The binder covered a long, largely hydrophobic stretch of helical surface on the target, a Nif11 domain-containing protein from Cyanophyceae. Aromatic side chains filled the middle of this surface, with charged and polar groups around its edges. All structures and binding effects described here were computed rather than measured, so read them as predictions.

Target sequence: MSQRQEVLNFFQKVCDDPQVQNALKPPCPPTREGFAQVAQANGYTINGHAIDDYVRFYQFYHECQGAIDRHQQGKEKLADWLNQWEQHLQNFDDDPMDDRHDTIKRFM

Starting binder: SKKAAKEVVKARTKMLRKIVKRLPKKESRKIQLKMVDVFEKKSTKVIDSLNEKEIKRFINFVYFLTEQWTFHLYYKIAEEIANN

Predicted complex (target, then binder):
Amino acid sequence: MSQRQEVLNFFQKVCDDPQVQNALKPPCPPTREGFAQVAQANGYTINGHAIDDYVRFYQFYHECQGAIDRHQQGKEKLADWLNQWEQHLQNFDDDPMDDRHDTIKRFM
Amino acid sequence: SKKAAKEVVKARTKMLRKIVKRLPKKESRKIQLKMVDVFEKKSTKVIDSLNEKEIKRFINFVYFLTEQWTFHLYYKIAEEIANN
């Protein structure tokens, strides 16, 4: 089981299990490291870096919205933005969370 | 095809809405639902202006973004639970 799937399974467990929910409350720090410690205590093999991916969502979301808007305005072709993003993704693929590639590879 | 690509977008946003409903704070749910609505509307519209190669590349990005969004939502749920 990949670290990506472990992270997803842990957070699903958080949503469903009141004992895990209580373990996340103070004195547990509300940080990626604090949450990773609770995950490890519950048998999930993850660390704080595996949780960090959430912070990149807002950047990708806003950049995508801007790229779509510029394309619709005739200012930039979406394909050109996607070329730049795919190059960024290759650099991102050096990250140890390999499973993020599987969805993208299925459409490449 | 454009139709198939739009169905992927709708399937991904449907999944996201199910996760958004699990957020404890009402304001967080409202913000995320609005973001999902904007994303779905803009994505399905832009697909109409893309050729088949561009559609394939855009859908690859849709999968990537919505996966990142899933991580964000689950972390946010955990954070809000921890802060209650």

The binder's third helix made most of the contacts, running from target Leu78 and Trp85, across Phe57 and Phe60, to Phe11 and Phe35. Its second helix lay against target Tyr58, Tyr61 and Ile68, while its first reached only Cys15 and Asp16. Each mutant carried swaps in the best binder so far, called the parent.

The first mutant, p.Arg57Lys, scored about level with the parent. In the binder's third helix, Arg57 had formed a hydrogen bond with target Asn83 and a salt bridge with Glu86. Lysine, also long and positive, kept both and added packing on target Leu82 and Glu86, which probably made it an equivalent substitute. The swap was not kept.

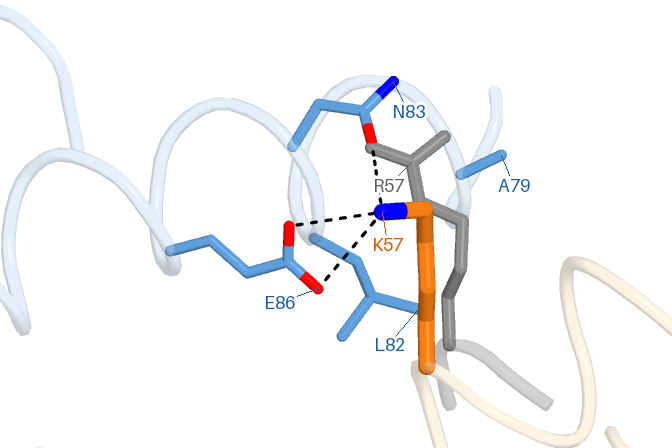
The p.Arg57Lys swap, with the old side chain in gray, the new one in orange, and target Ala79, Leu82, Asn83 and Glu86 in blue. Throughout, dashed lines are the polar contacts of just the one model drawn; only those that persist from model to model count as bonds in the text.

Together, p.Arg22Phe and p.Val38Glu were predicted to boost binding. In the binder's first helix, Phe22 stayed against target Cys15 but gave up arginine's salt bridge to Asp16. In the second, Glu38 only grazed target Tyr61 and Gln65, as valine had. These contacts did not explain the gain, and neither swap was tried alone. This mutant became the parent.

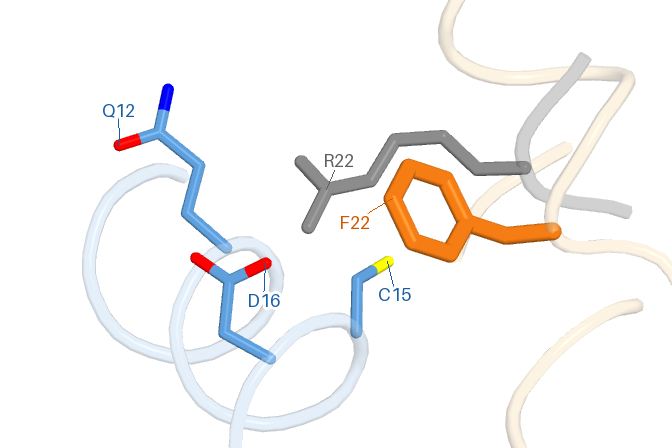
The p.Arg22Phe swap beside target Gln12, Cys15 and Asp16.

With p.Lys42Phe and p.Trp69Ile, computed binding went down. Lys42, in the binder's second helix, had rested on target Ile68 and paired with Asp69; phenylalanine lost both contacts and met Leu78 instead. In the third helix, Trp69 had spanned target Phe57 and Tyr61, whereas isoleucine reached only Tyr61. Either the missing charge or the smaller side chain could have been responsible, and both swaps were dropped.

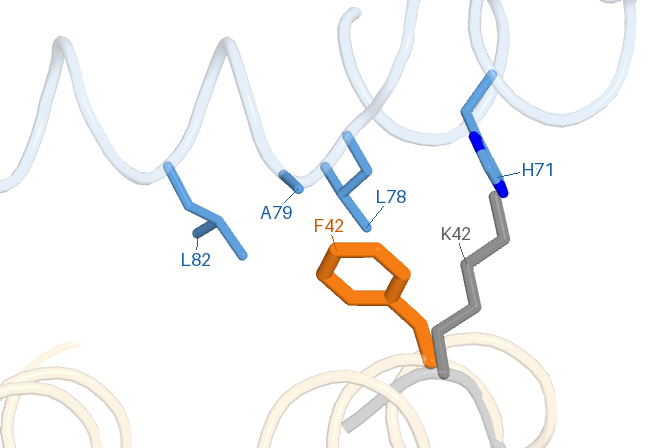
The p.Lys42Phe swap near target His71, Leu78, Ala79 and Leu82, with the old binder laid onto the new pose.

The pair p.Ser43Phe and p.Arg57Gln left computed binding essentially unchanged. Binder Ser43, in the second helix, had hardly reached target Ile68, while phenylalanine packed against it and Cys64. Binder Gln57 kept the hydrogen bond to target Asn83 but, being neutral, lost the salt bridge to Glu86. That bridge may have mattered little, or the new packing may have offset its loss. The parent stayed.

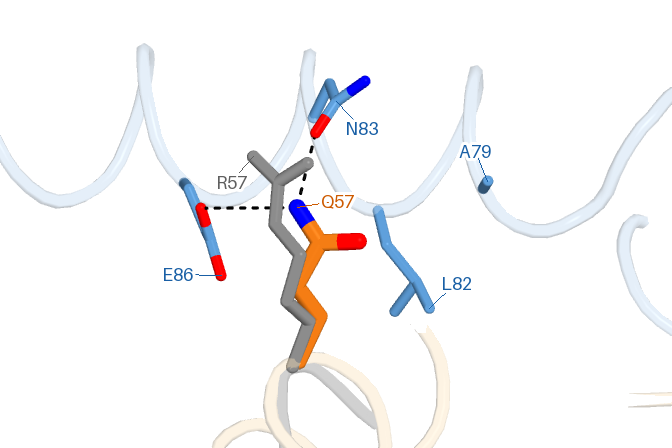
The p.Arg57Gln swap with target Ala79, Leu82, Asn83 and Glu86.

A mutant carrying p.Arg57His and p.Tyr74Ile scored below the parent. Binder His57 made a hydrogen bond to target Glu86 in place of the salt bridge and lost the bond to Asn83. Farther along the third helix, Tyr74 had covered target Leu8, Phe11 and Cys15, while isoleucine met Val7, Phe11 and Phe35. A branched side chain may have fitted this patch less well than a flat ring, although the two effects could not be separated. Neither swap was retained.

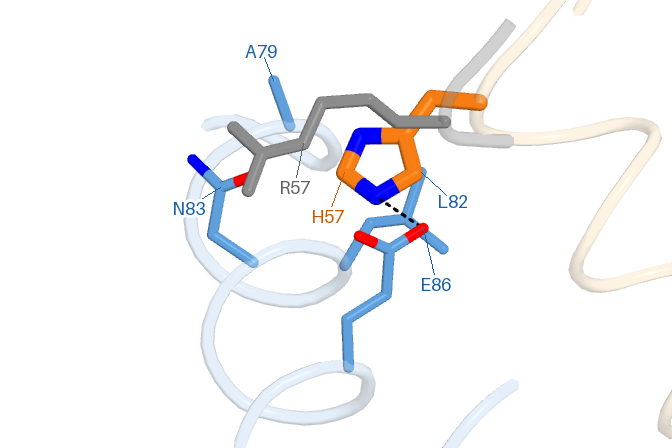
The p.Arg57His swap with target Ala79, Leu82, Asn83 and Glu86.

Tried on the current parent, p.Arg57Lys made no appreciable difference to predicted binding. Lysine again preserved the links to target Asn83 and Glu86, suggesting that either positive side chain suited this polar edge. Arginine remained.

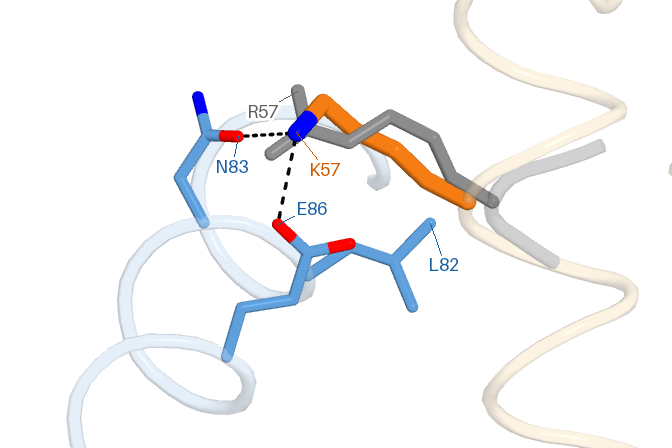
The p.Arg57Lys swap beside target Leu82, Asn83 and Glu86.

Computed binding held about steady with p.Lys45Arg. Both side chains only brushed target Gln72 from the binder's second helix, so a swap that conserved the charge presumably had little to alter. It was not carried forward.

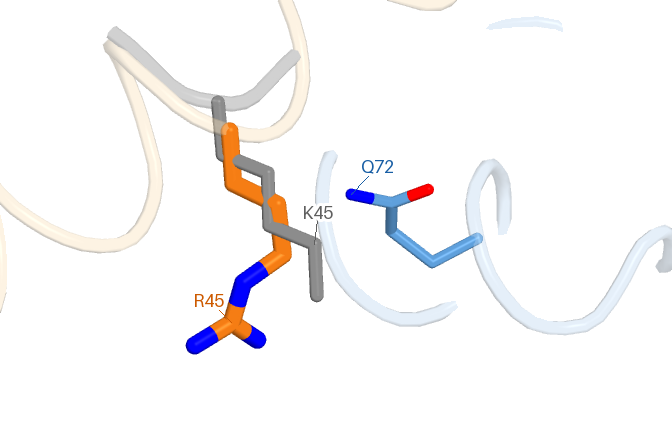
The p.Lys45Arg swap near target Gln72.

Combining p.Gln68Asn with p.Ala82Lys was predicted to diminish binding. Midway along the binder's third helix, Gln68 had leaned on target Tyr54, but the shorter asparagine merely skimmed Phe57 and Phe60. Near the helix end, Ala82 had sat against target Pro30 and Phe35, whereas lysine scarcely met Pro30. Both positions lost packing, so either could have contributed, and the parent stood.

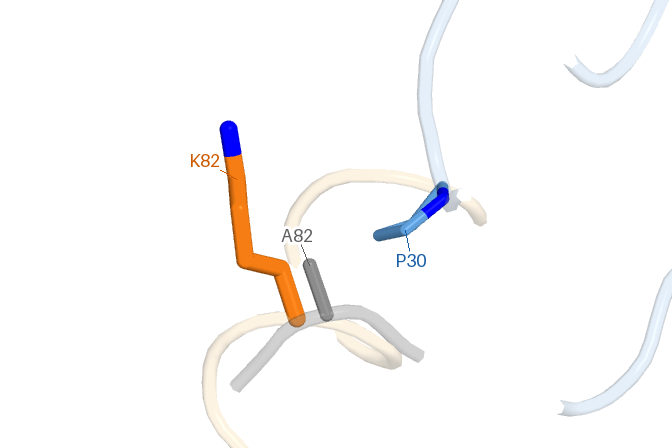
The p.Ala82Lys swap near target Pro30, with the old binder laid onto the new pose.

The p.Met35Trp mutant scored roughly the same as the parent. Methionine, in the binder's second helix, had contacted target Phe57, Tyr58 and Tyr61. Tryptophan kept these contacts and the backbone hydrogen bond to Tyr61, and also reached His62, but binder Gln32 lost its hydrogen bond to target Tyr58. The gain and loss may have cancelled, and methionine stayed.

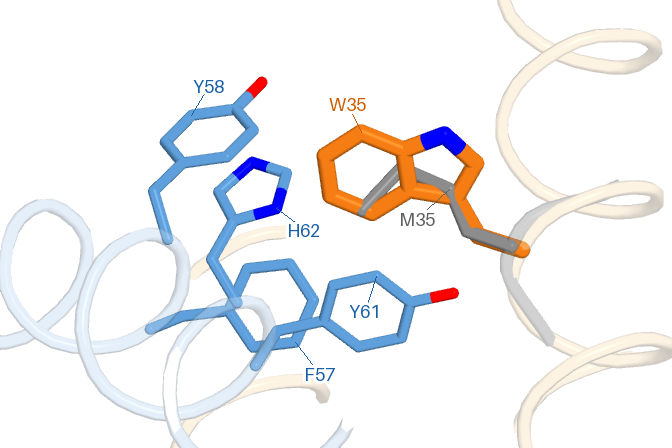
The p.Met35Trp swap among target Phe57, Tyr58, Tyr61 and His62.

Reversing a charge with p.Glu54Arg was predicted to leave binding much as it was. Near the start of the binder's third helix, either side chain lay against target Ala79 without forming a salt bridge, which likely explained the indifference to charge. The swap was set aside.

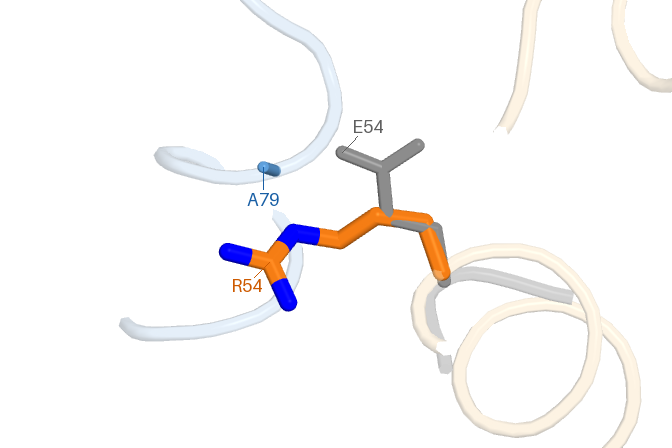
The p.Glu54Arg swap beside target Ala79.

When p.Lys42Val came with p.Tyr74Leu, computed binding went down. Binder Val42 still touched target Ile68 but could not pair with Asp69. Binder Leu74 held on to target Phe11 but lost Leu8 and Cys15. Both positions had figured in earlier setbacks, consistent with a preference for lysine's charge and tyrosine's broad ring, though neither was isolated. The parent was retained.

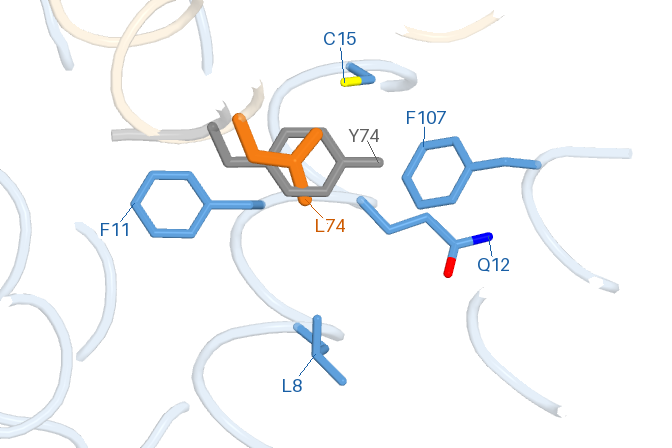
The p.Tyr74Leu swap with target Leu8, Phe11, Gln12, Cys15 and Phe107.

The mutant with p.Glu79Arg and p.Ala82Ser scored above the parent. Toward the end of the binder's third helix, Glu79 had made only glancing contact with target Phe35. Arginine packed against Phe35 and Pro30 and hydrogen-bonded to the Pro30 backbone. Binder Ser82 gave up alanine's contact with target Pro30, stayed on Phe35 and bonded to the backbone of Leu24. Exposed backbone in and beside a loop offers partners for hydrogen-bond donors, so these bonds plausibly secured the helix end. The credit belonged to the pair, and both swaps entered the parent.

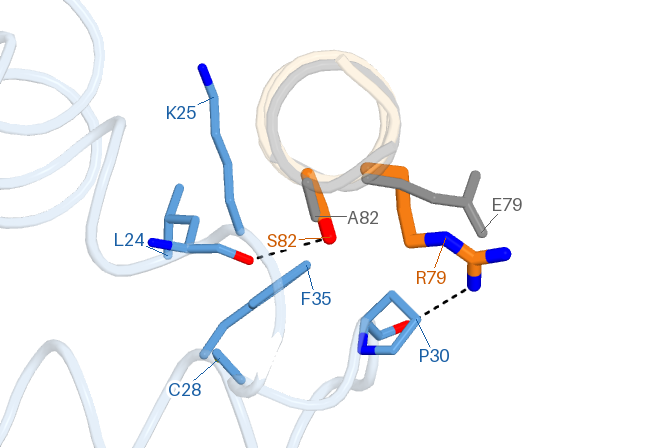
The p.Glu79Arg and p.Ala82Ser swaps with target Leu24, Lys25, Cys28, Pro30 and Phe35.

On that background, p.His72Arg was predicted to boost binding. Histidine, in the binder's third helix, had contacted target Phe57 and Tyr58 and hydrogen-bonded to the latter. Arginine kept the packing, extended it to Tyr54, and bonded to the backbone of target Asp53 instead. Its length and flat guanidinium group probably let it lie along the aromatic rings while reaching the main chain. Here the gain could be assigned to a single swap, which was carried forward.

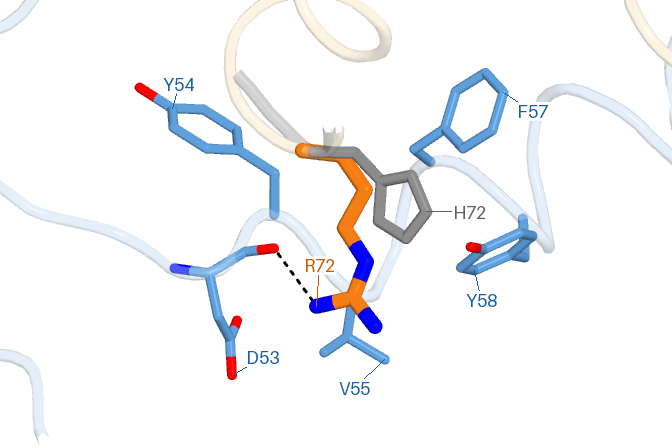
The p.His72Arg swap with target Asp53, Tyr54, Val55, Phe57 and Tyr58.

With p.Glu54Asp and p.Phe71Trp, computed binding went down sharply. The shorter binder Asp54 all but lost contact with target Ala79. Phe71, in the binder's third helix, had nestled among target Arg4, Val7, Leu8 and Tyr54; tryptophan lost Leu8, and neighbouring binder Arg72 traded its bond to the target's Asp53 backbone for one to Tyr58. The larger ring may have disturbed a close fit, though aspartate could have shared the blame. Both were discarded.

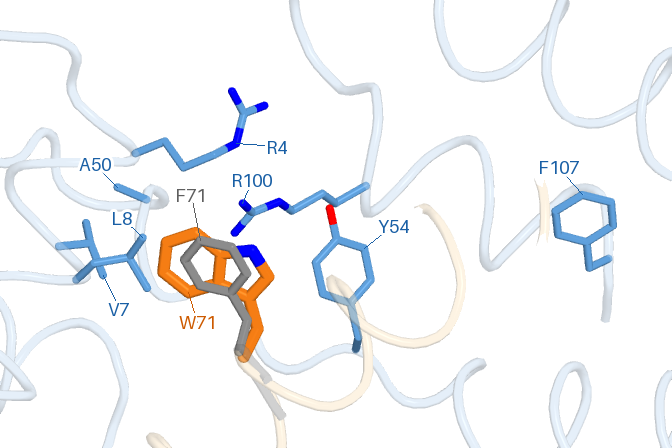
The p.Phe71Trp swap amid target residues including Arg4, Val7, Leu8 and Tyr54.

The combination of p.Gln32Tyr and p.Trp69Ile scored far below the parent. In the binder's second helix, Tyr32 packed against target Tyr54 and lacked glutamine's hydrogen bond to Tyr58. Binder Ile69 retained target Phe57 but lost Tyr61, and binder Arg72 came away from target Tyr54 and Tyr58. In both mutants containing it, Ile69 covered only part of what tryptophan had, suggesting that the site needed a wide ring. The parent was unchanged.

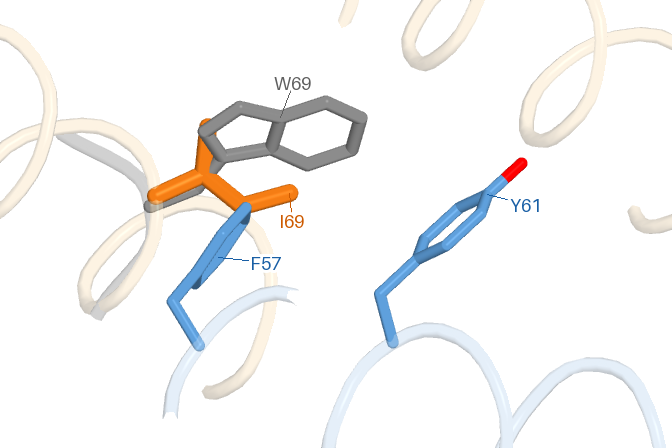
The p.Trp69Ile swap beside target Phe57 and Tyr61.

Introducing p.Phe58Gly and p.Ile81Ser was predicted to diminish binding greatly. Toward opposite ends of the binder's third helix, Phe58 had rested on target Ile68 and Leu78, and Ile81 on target Gln21. The mutant could not be placed reliably on the target, so its contacts were unknown. Both swaps removed hydrophobic bulk, and glycine might also have loosened the helix. Neither was kept.

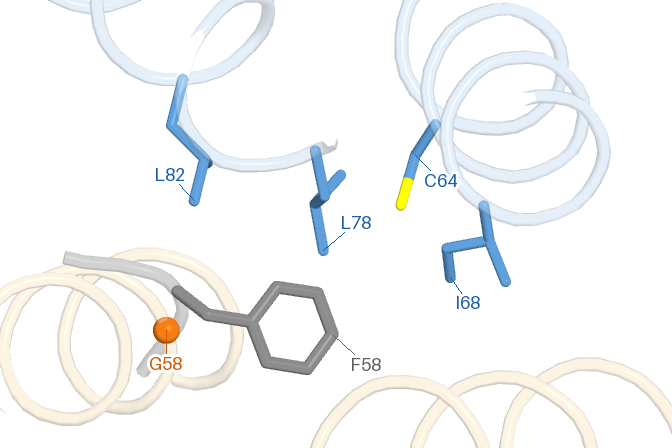
The p.Phe58Gly swap near target Cys64, Ile68, Leu78 and Leu82, with the mutant laid onto the parent's pose.

After p.Arg72His and p.Tyr74Phe, computed binding went down steeply. Binder His72 regained its hydrogen bond to target Tyr58 but lost Tyr54 and the Asp53 backbone. Binder Phe74 kept target Leu8 and Phe11 while exchanging Cys15 for Val7. Undoing the earlier gain at binder position 72 probably explained part of the drop, and its size hinted that tyrosine's hydroxyl mattered too. The parent stayed.

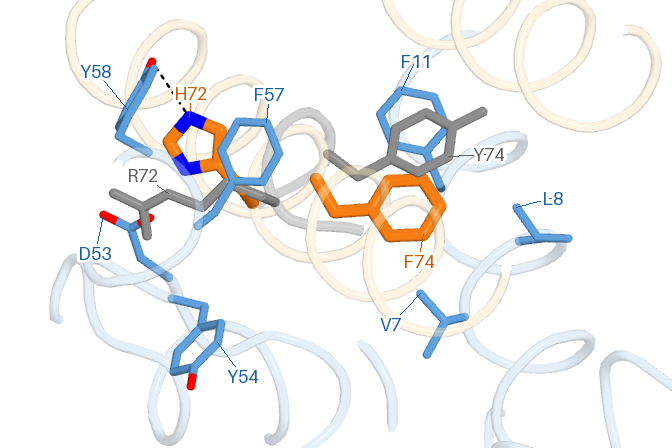
The p.Arg72His and p.Tyr74Phe swaps with target Val7, Leu8, Phe11, Asp53, Tyr54, Phe57 and Tyr58.

The best design overall carried p.Arg22Phe, p.Val38Glu, p.His72Arg, p.Glu79Arg and p.Ala82Ser. It scored far above the starting binder, and its interface was predicted with confidence.

Final binder: SKKAAKEVVKARTKMLRKIVKFLPKKESRKIQLKMVDEFEKKSTKVIDSLNEKEIKRFINFVYFLTEQWTFRLYYKIAREISNN

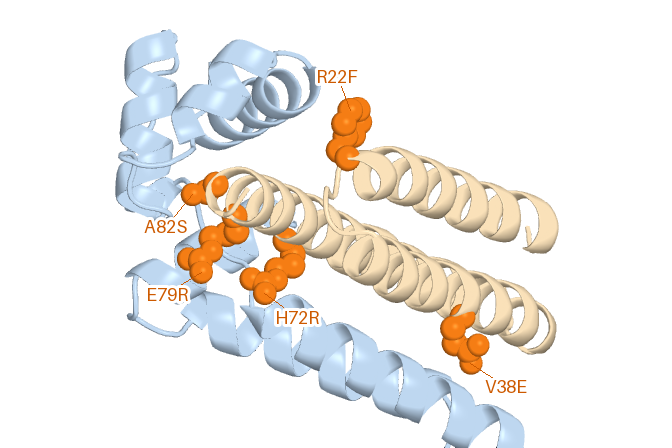
The whole final complex, with the target in pale blue, the binder in pale orange and the side chains that differ from the start as orange spheres.

The predictions favored a long binder helix presenting broad hydrophobic side chains: Phe58, Phe61, Phe64, Leu65, Trp69, Phe71, Tyr74 and Tyr75. Alongside it, binder Met35 covered the target's central aromatic rings, and binder Lys42 paired with target Asp69. Some of these positions were never varied and most others changed only in pairs, so their individual weight remained an inference. The predictions also favored hydrogen-bond donors that reached the target's backbone, most clearly binder Arg72 and, jointly, the long Arg79 and small Ser82. Binder Phe22 and Glu38 helped as a pair, for no evident reason.

Little changed with conservative swaps at binder positions 45 and 57, a charge reversal at 54 or extra bulk at 35. The changes to avoid, each seen only alongside another swap, were shrinking binder Phe58, Gln68, Trp69 or Ile81, enlarging Phe71, replacing Tyr74, removing the charge of Lys42 and putting lysine at 82. In the models, this target rewarded keeping the aromatic packing intact while adding hydrogen bonds to its exposed backbone.